The target was a four helix bundle protein from Flavobacteriaceae, possibly one domain of a larger protein: MNRSKSFRDLIVWKKAHQLVLEIYKITTQLPSEERFGIISQIRRRASSVHANIVEGFARSSKREKRRVYYIANATLEETRYFLILINDLNYINSEILEKQLKEVSKILNSYIKKLELSI

The starting design was a 68-residue minibinder: MSERERYREALEGFEEFRKAYRAALSGGGTEEERKALYEAYLRLLEKTLPAKRDVIRSIYESVLRRLQ

Computed backbone of the complex, before any changes:
Amino acid sequence: MNRSKSFRDLIVWKKAHQLVLEIYKITTQLPSEERFGIISQIRRRASSVHANIVEGFARSSKREKRRVYYIANATLEETRYFLILINDLNYINSEILEKQLKEVSKILNSYIKKLELSI
Amino acid sequence: MSERERYREALEGFEEFRKAYRAALSGGGTEEERKALYEAYLRLLEKTLPAKRDVIRSIYESVLRRLQ
Repeated sequence: MNRSKSFRDLIVWKKAHQLVLEIYKITTQLPSEERFGIISQIRRRASSVHANIVEGFARSSKREKRRVYYIANATLEETRYFLILINDLNYINSEILEKQLKEVSKILNSYIKKLELSI
Repeated sequence: MSERERYREALEGFEEFRKAYRAALSGGGTEEERKALYEAYLRLLEKTLPAKRDVIRSIYESVLRRLQ
């Protein structure tokens, strides 16, 4: 087994992964008219956050890591807009997922702050 | 304009937009409510980076579908 650290060891990755899984799960409950609207959009945004965390981990430059993590946070905010909309349209209560999303954002901001101190 | 300032303006614009669409959804989508919603939508688009405007359009379209 590979003993070096991987992105799977990052707390932020684990929480972002769980967020993506939960978003895929709850969006199966949305009406079919949203298939190419909210469902498609929120799934793409959530997966992009997850991918950006992996990319940020893989970058060797601290400045590039910071840039990619900023993109991940911006995409998280877009994902949050769709969770808010899901709730406002009375499809599903999104409160738990919004809390999970905020946790991921806080961890990313903490990591970005650490990178800024070392640049 | 700094990235922090742009973020703050976008957040404020989204809150205004959300207030407008919630009002339209609860009020039944009167002509005045739809006009206020459209105006808030345009203001938010103006504060949104061009590459990110498709998100805002998608939300607006979903709200409009629900108002029909």

The site was mostly helical. Its hydrophobic patch, formed by target Ile38, Tyr81, Phe82, Ile84, Leu85 and Leu89, was bordered by charged residues including Glu34, Arg45, Glu77, Glu78 and Asp88. The binder lay across it with helices 1 and 3.

Nothing here was measured in a lab: all structures and binding effects were computational predictions. Each trial mutated the template, meaning the best design so far.

## Trial 1: Position 14

Phenylalanine 14, which packed against target Tyr81 and Ile84 from helix 1, was changed to leucine. The variant was predicted to bind far worse, and no reliable complex could be modelled. Leucine is also hydrophobic, so the loss probably reflected the size or flat shape of the missing ring.

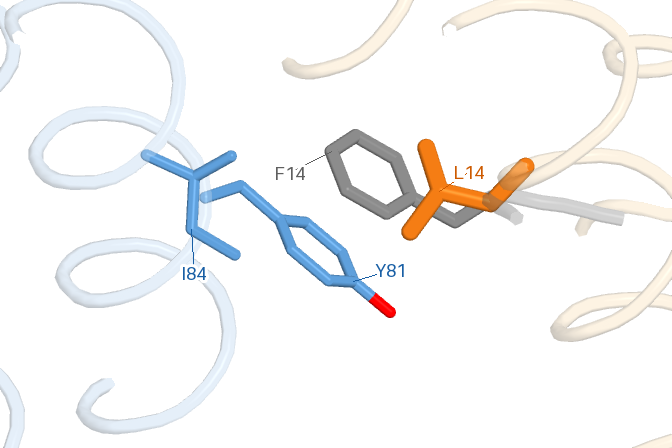
Phenylalanine 14 to leucine beside target Tyr81 and Ile84, with the old side chain in gray, the new one in orange and target residues in blue. Dashes in these pictures mark polar contacts in a single prediction; the text counts only contacts that most of the models share.

## Trial 2: Positions 22 and 55

This trial combined arginine 22 to glutamine with valine 55 to glutamate. Arg22, on helix 1, had formed a salt bridge with target Asp88, while Val55, on helix 3, had rested against target Glu78 and Phe82.

The pair was expected to hurt badly, and the binder found no dependable placement. Losing a salt bridge and putting an acid beside Glu78 were both plausible causes.

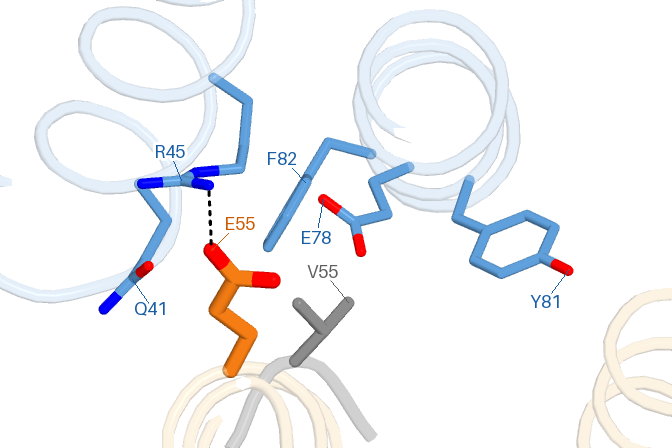
Valine 55 to glutamate, with target Gln41, Arg45, Glu78, Tyr81 and Phe82.

## Trial 3: Positions 14 and 21

Phenylalanine 14 to isoleucine was paired with tyrosine 21 to phenylalanine. Phe14 had contacted target Tyr81 and Ile84. Further along helix 1, Tyr21 had packed against target Leu85 and Asp88 and hydrogen bonded to the latter.

The result was expected to be a much weaker binder, with no trustworthy model of the complex. One mutation removed a ring and the other a hydrogen-bonding hydroxyl, and either might have been enough.

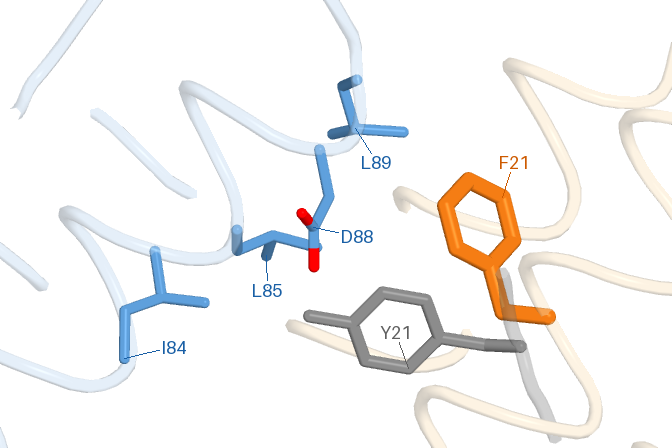
Tyrosine 21 to phenylalanine, with target Ile84, Leu85, Asp88 and Leu89.

## Trial 4: Positions 14 and 56

The mutations were phenylalanine 14 to serine, at the contact with target Tyr81 and Ile84, and isoleucine 56 to alanine, where helix 3 had grazed Tyr81.

This variant was predicted to bind worse. It docked differently, and neither new residue kept a consistent hold on the target. The small side chains probably left too little surface to secure the original arrangement.

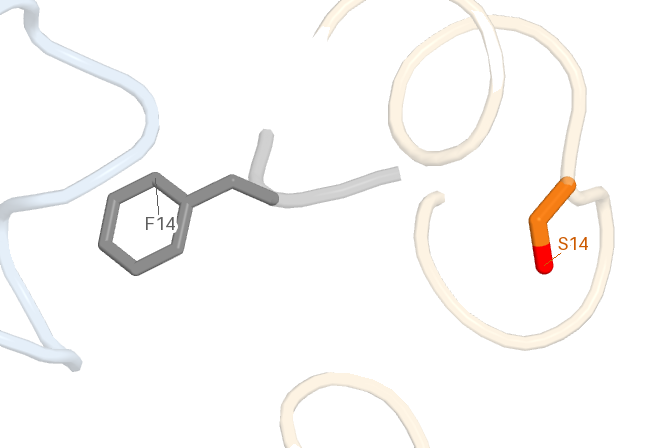
Phenylalanine 14 to serine, with no target residue near enough to draw.

## Trial 5: Position 68

Glutamine 68, the binder's C-terminal residue, had no lasting contact with the target and was changed to arginine. Predicted binding stayed about the same, so the template was kept. The arginine did not engage the target either, which likely explained why its charge mattered so little.

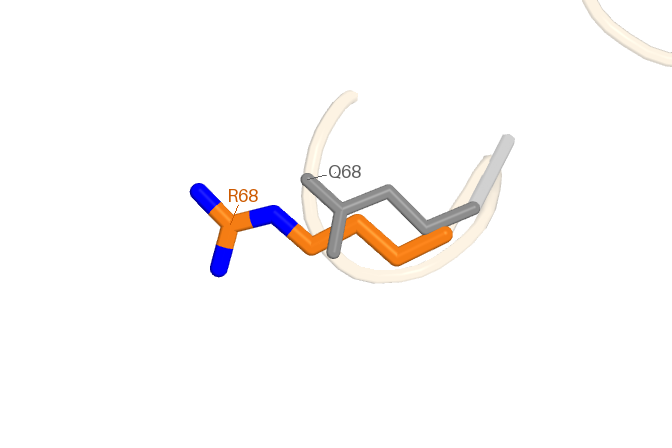
Glutamine 68 to arginine, with no target residue within drawing range.

## Trial 6: Positions 7 and 55

Tyrosine 7 to arginine came together with valine 55 to serine. Tyr7, early in helix 1, had only brushed target Glu77, and Val55 had packed against target Glu78 and Phe82.

The pair was predicted to bind better and became the new template. Ser55 kept valine's packing partners and added hydrogen bonds to target Arg45 and Glu78, while Arg7 lightly touched target Tyr70, Asn73 and Asn109. A small hydroxyl plausibly suited this charged border, though the trial could not divide the credit.

Elsewhere, binder Glu3 gained packing with target Tyr70, and binder Ile59 with target Tyr81. Binder Arg22 and Asp54 lost their salt bridges to Asp88 and Arg45, respectively, and binder Ser62 lost its hydrogen bond to Glu34.

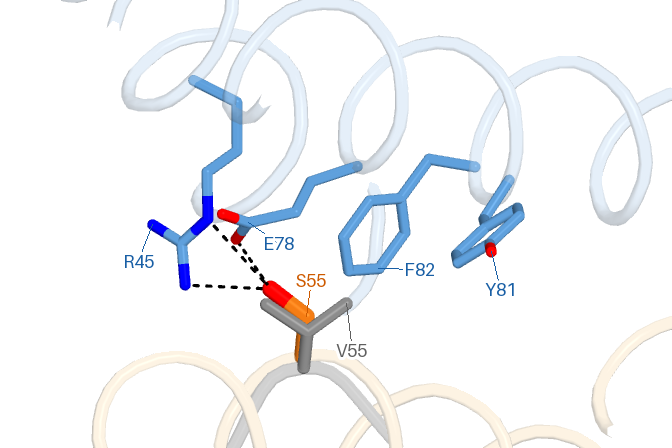
Valine 55 to serine, with target Arg45, Glu78, Tyr81 and Phe82.

## Trial 7: Positions 11 and 66

Leucine 11 to phenylalanine was tried with arginine 66 to leucine. Leu11, on helix 1, had leaned on target Glu77. Arg66, on helix 3, had packed against target Leu89 and hydrogen bonded to its backbone.

The prediction was for far worse binding, in a different orientation. Phe11 now met target Gln41 and Phe82, and Leu66 met target Arg67 and Tyr70. Extra bulk at 11 or the missing hydrogen bond at 66 may have displaced the binder.

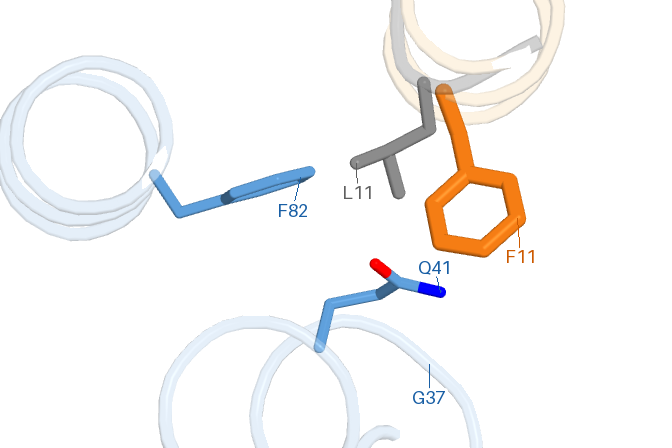
Leucine 11 to phenylalanine, with target Gly37, Gln41 and Phe82.

## Trial 8: Positions 48 and 62

Threonine 48 to alanine altered a loop residue with no regular target contact, and serine 62 to alanine altered a helix 3 residue touching target Ile38.

Together they were expected to make little difference, and neither was carried forward. Ala48 stayed clear of the target and Ala62 still met Ile38, although binder Ile56 lost its packing with target Tyr81. The hydroxyl at 62 seemed dispensable, having already lost its hydrogen bond in the template.

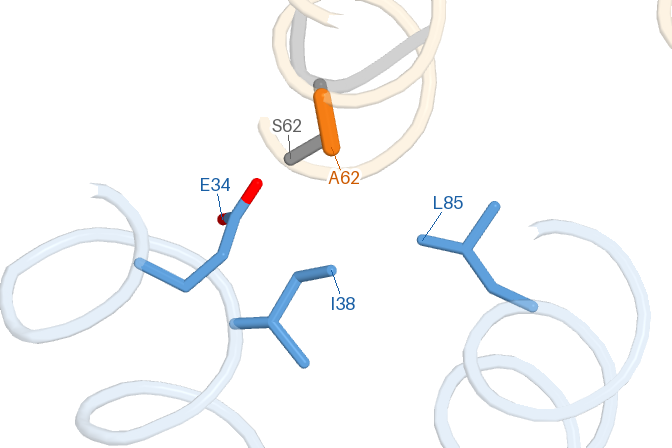
Serine 62 to alanine, with target Glu34, Ile38 and Leu85.

## Trial 9: Positions 11 and 14

Leucine 11 to alanine and phenylalanine 14 to isoleucine changed neighboring turns of helix 1. Leu11 had touched target Glu77, and Phe14 had spanned target Tyr81 and Ile84.

A much weaker binder was expected from this pair. Ala11 no longer held the target, and Ile14 reached only Tyr81. Binder Glu3 and Ile56 also lost their packing. Arg22 and Ser62 recovered their original polar bonds, but these apparently could not offset the thinner packing.

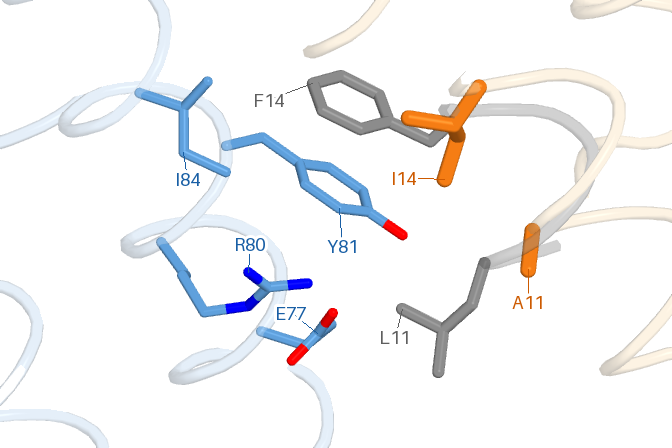
Phenylalanine 14 to isoleucine and leucine 11 to alanine, with target Glu77, Arg80, Tyr81 and Ile84.

## Trial 10: Position 52

Lysine 52 to glutamate reversed a charge on helix 3. The lysine had packed against target Ala74 and Glu78 and formed a salt bridge with Glu78.

The mutation was expected to help, and it joined Arg7 and Ser55 in the template. Glu52 still packed against Glu78, bringing two negative charges close together. That would normally be unfavorable, and the contacts did not explain the gain.

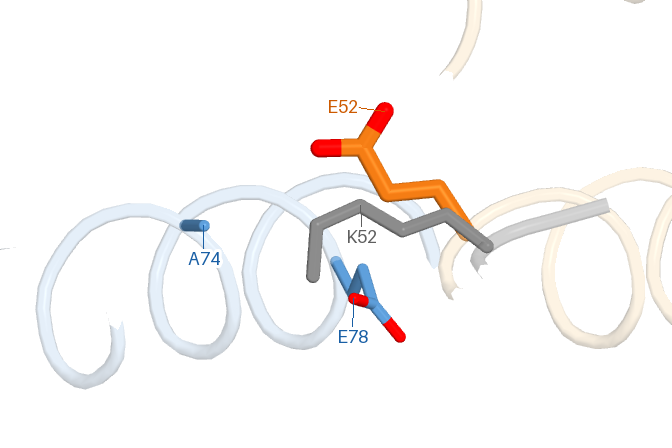
Lysine 52 to glutamate, with target Ala74 and Glu78.

## Trial 11: Position 21

Tyrosine 21, with its ring against target Leu85 and its hydrogen bond to target Asp88, was changed to isoleucine. This was predicted to bind far worse.

Ile21 only skimmed target Leu85 and Leu89, and the binder shifted. Binder Arg7 and Leu11 gained contacts around target Glu77 and Glu78, but Phe14 lost Ile84, Arg22 lost Asp88 and Leu25 lost Leu89. Tyrosine's reach and hydroxyl probably kept this part of helix 1 seated.

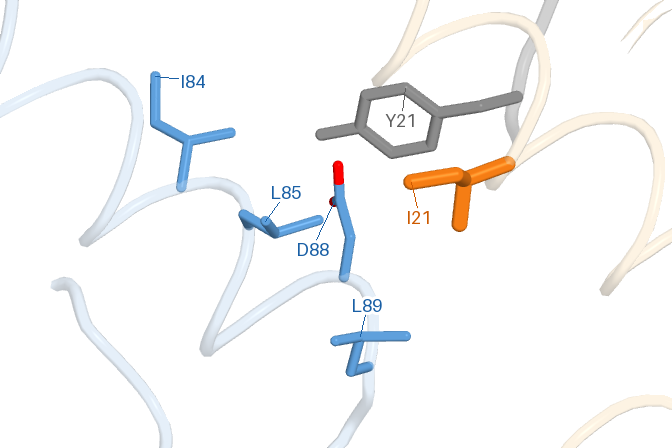
Tyrosine 21 to isoleucine, with target Ile84, Leu85, Asp88 and Leu89.

## Trial 12: Positions 7 and 51

Arginine 7 to tyrosine restored a starting residue, and alanine 51 to leucine enlarged one on helix 3. In this template Arg7 had packed against target Ala74, and Ala51 had just reached target Glu78.

The combination was expected to hurt greatly, and it yielded no convincing complex. Leucine may have crowded Glu78, but this trial alone could not separate that from the loss of arginine.

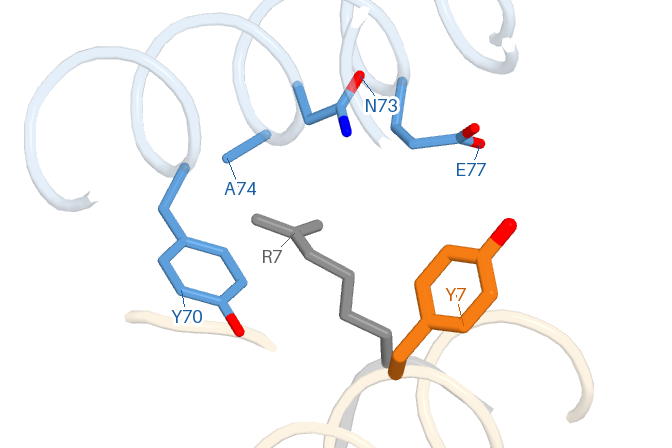
Arginine 7 to tyrosine, with target Tyr70, Asn73, Ala74 and Glu77.

## Trial 13: Positions 14 and 25

Phenylalanine 14 to isoleucine was combined with leucine 25 to asparagine. Phe14 had covered target Tyr81 and Ile84, and Leu25, late in helix 1, had covered target Leu89.

Binding was predicted to be far worse, and the binder could not be placed reliably. Losing hydrophobic packing at two separate points on the helix was the likely cause, though the share due to Asn25 remained unknown.

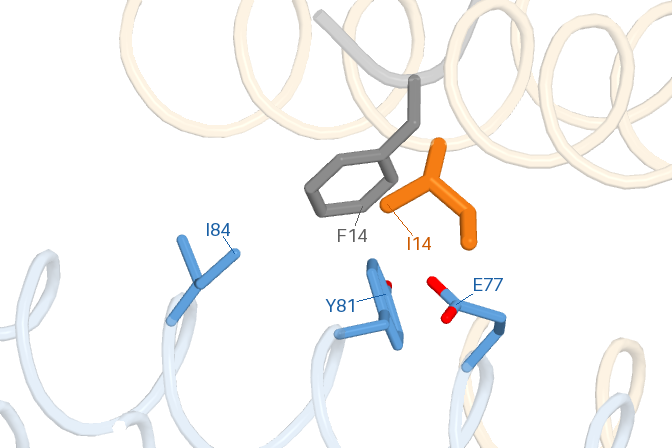
Phenylalanine 14 to isoleucine, with target Glu77, Tyr81 and Ile84.

## Trial 14: Positions 11 and 63

Leucine 11 to valine accompanied valine 63 to leucine. Leu11 now lay in light contact with target Glu77, Arg80 and Tyr81, as Val63 on helix 3 did with target Leu85.

The variant was expected to be a weaker binder. Val11 fell short of Tyr81, and Leu63 still only grazed Leu85. Binder Ser58 and Ser62 lost their packing against target Phe82 and Ile38, suggesting that the swaps had slightly unseated helix 3.

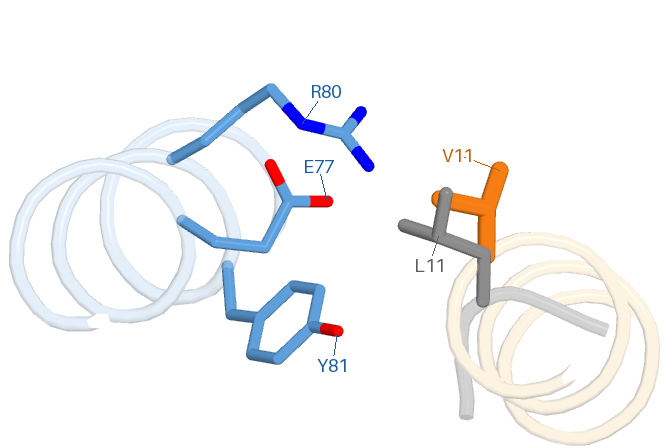
Leucine 11 to valine, with target Glu77, Arg80 and Tyr81.

## Trial 15: Position 7

Arginine 7 to tyrosine was tried alone, replacing the side chain that lay against target Ala74. It was predicted to bind worse.

Tyr7 packed against target Glu77 instead. A flexible, positive side chain may have better suited the surface near Glu77 and Glu78, even without a salt bridge. The result supported a role for Arg7 in the gain of trial 6, and suggested that Leu51 had added to the larger loss of trial 12.

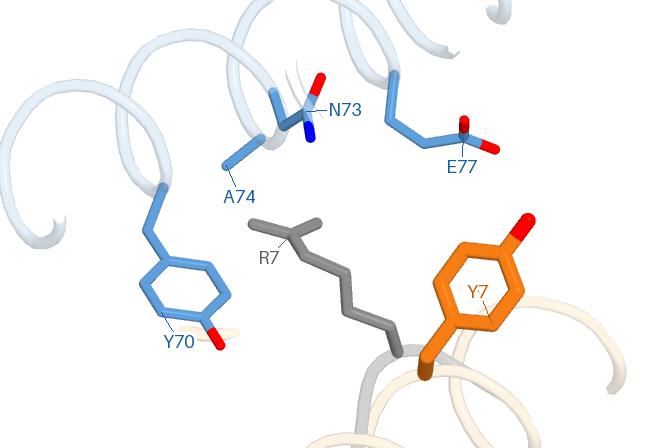
Arginine 7 to tyrosine, shown with target Tyr70, Asn73, Ala74 and Glu77.

## Trial 16: Position 59

Isoleucine 59, nestled among target Tyr81, Phe82 and Leu85 from helix 3, was changed to histidine. The mutation was expected to hurt severely, and no credible complex emerged. A polar ring probably fitted poorly in this hydrophobic center.

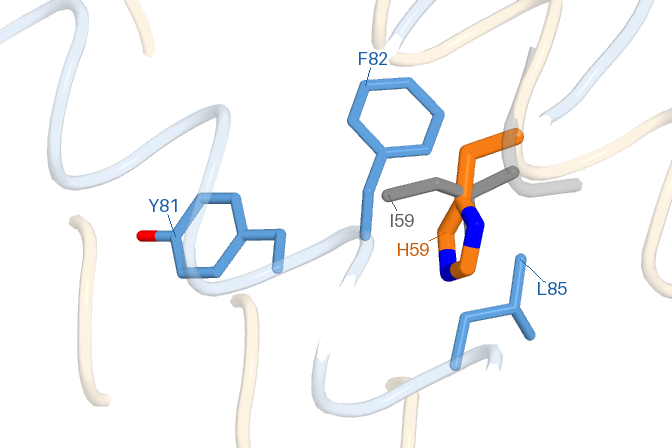
Isoleucine 59 to histidine, with target Tyr81, Phe82 and Leu85.

## What the predictions favored

The best design came from trial 10 and carried tyrosine 7 to arginine, lysine 52 to glutamate and valine 55 to serine. It had a confidently modelled interface and was predicted to bind far better than the start.

Its sequence was: MSERERRREALEGFEEFRKAYRAALSGGGTEEERKALYEAYLRLLEKTLPAERDSIRSIYESVLRRLQ

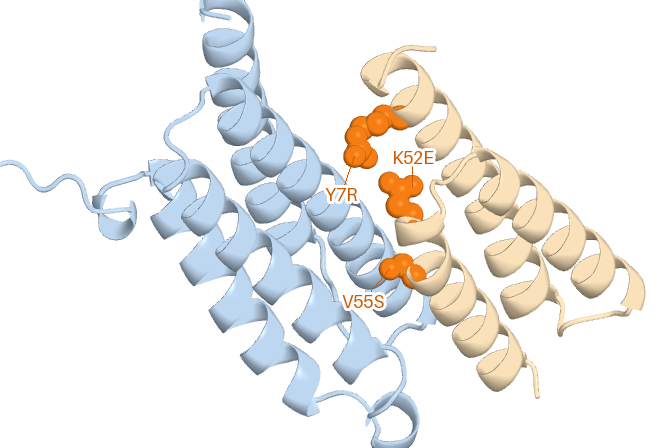
The final complex, with the target in pale blue, the binder in pale orange and side chains that differ from the start as orange spheres.

The predictions favored a hydrophobic center, with binder Phe14 against target Tyr81 and Ile84, Ile59 among Tyr81, Phe82 and Leu85, and Tyr21 both covering Leu85 and hydrogen bonding to Asp88. Binder Leu25 and Arg66 held target Leu89, though neither was mutated alone. Salt bridges from binder Arg18 to Asp88 and from Arg65 to Glu34 also featured, but went untested.

At the polar border, the predictions preferred arginine to tyrosine at binder position 7 and, for unexplained reasons, glutamate to lysine at 52. The best design also had a small hydrogen-bonding serine at 55, next to target Arg45 and Glu78. Positions 48, 62 and 68 tolerated the changes tried.

The predictions argued against giving up the aromatic ring at 14 or the tyrosine at 21, and against a polar ring at 59. More tentatively, since these came only in pairs, they discouraged resizing Leu11, adding bulk at 51 or placing an acid at 55.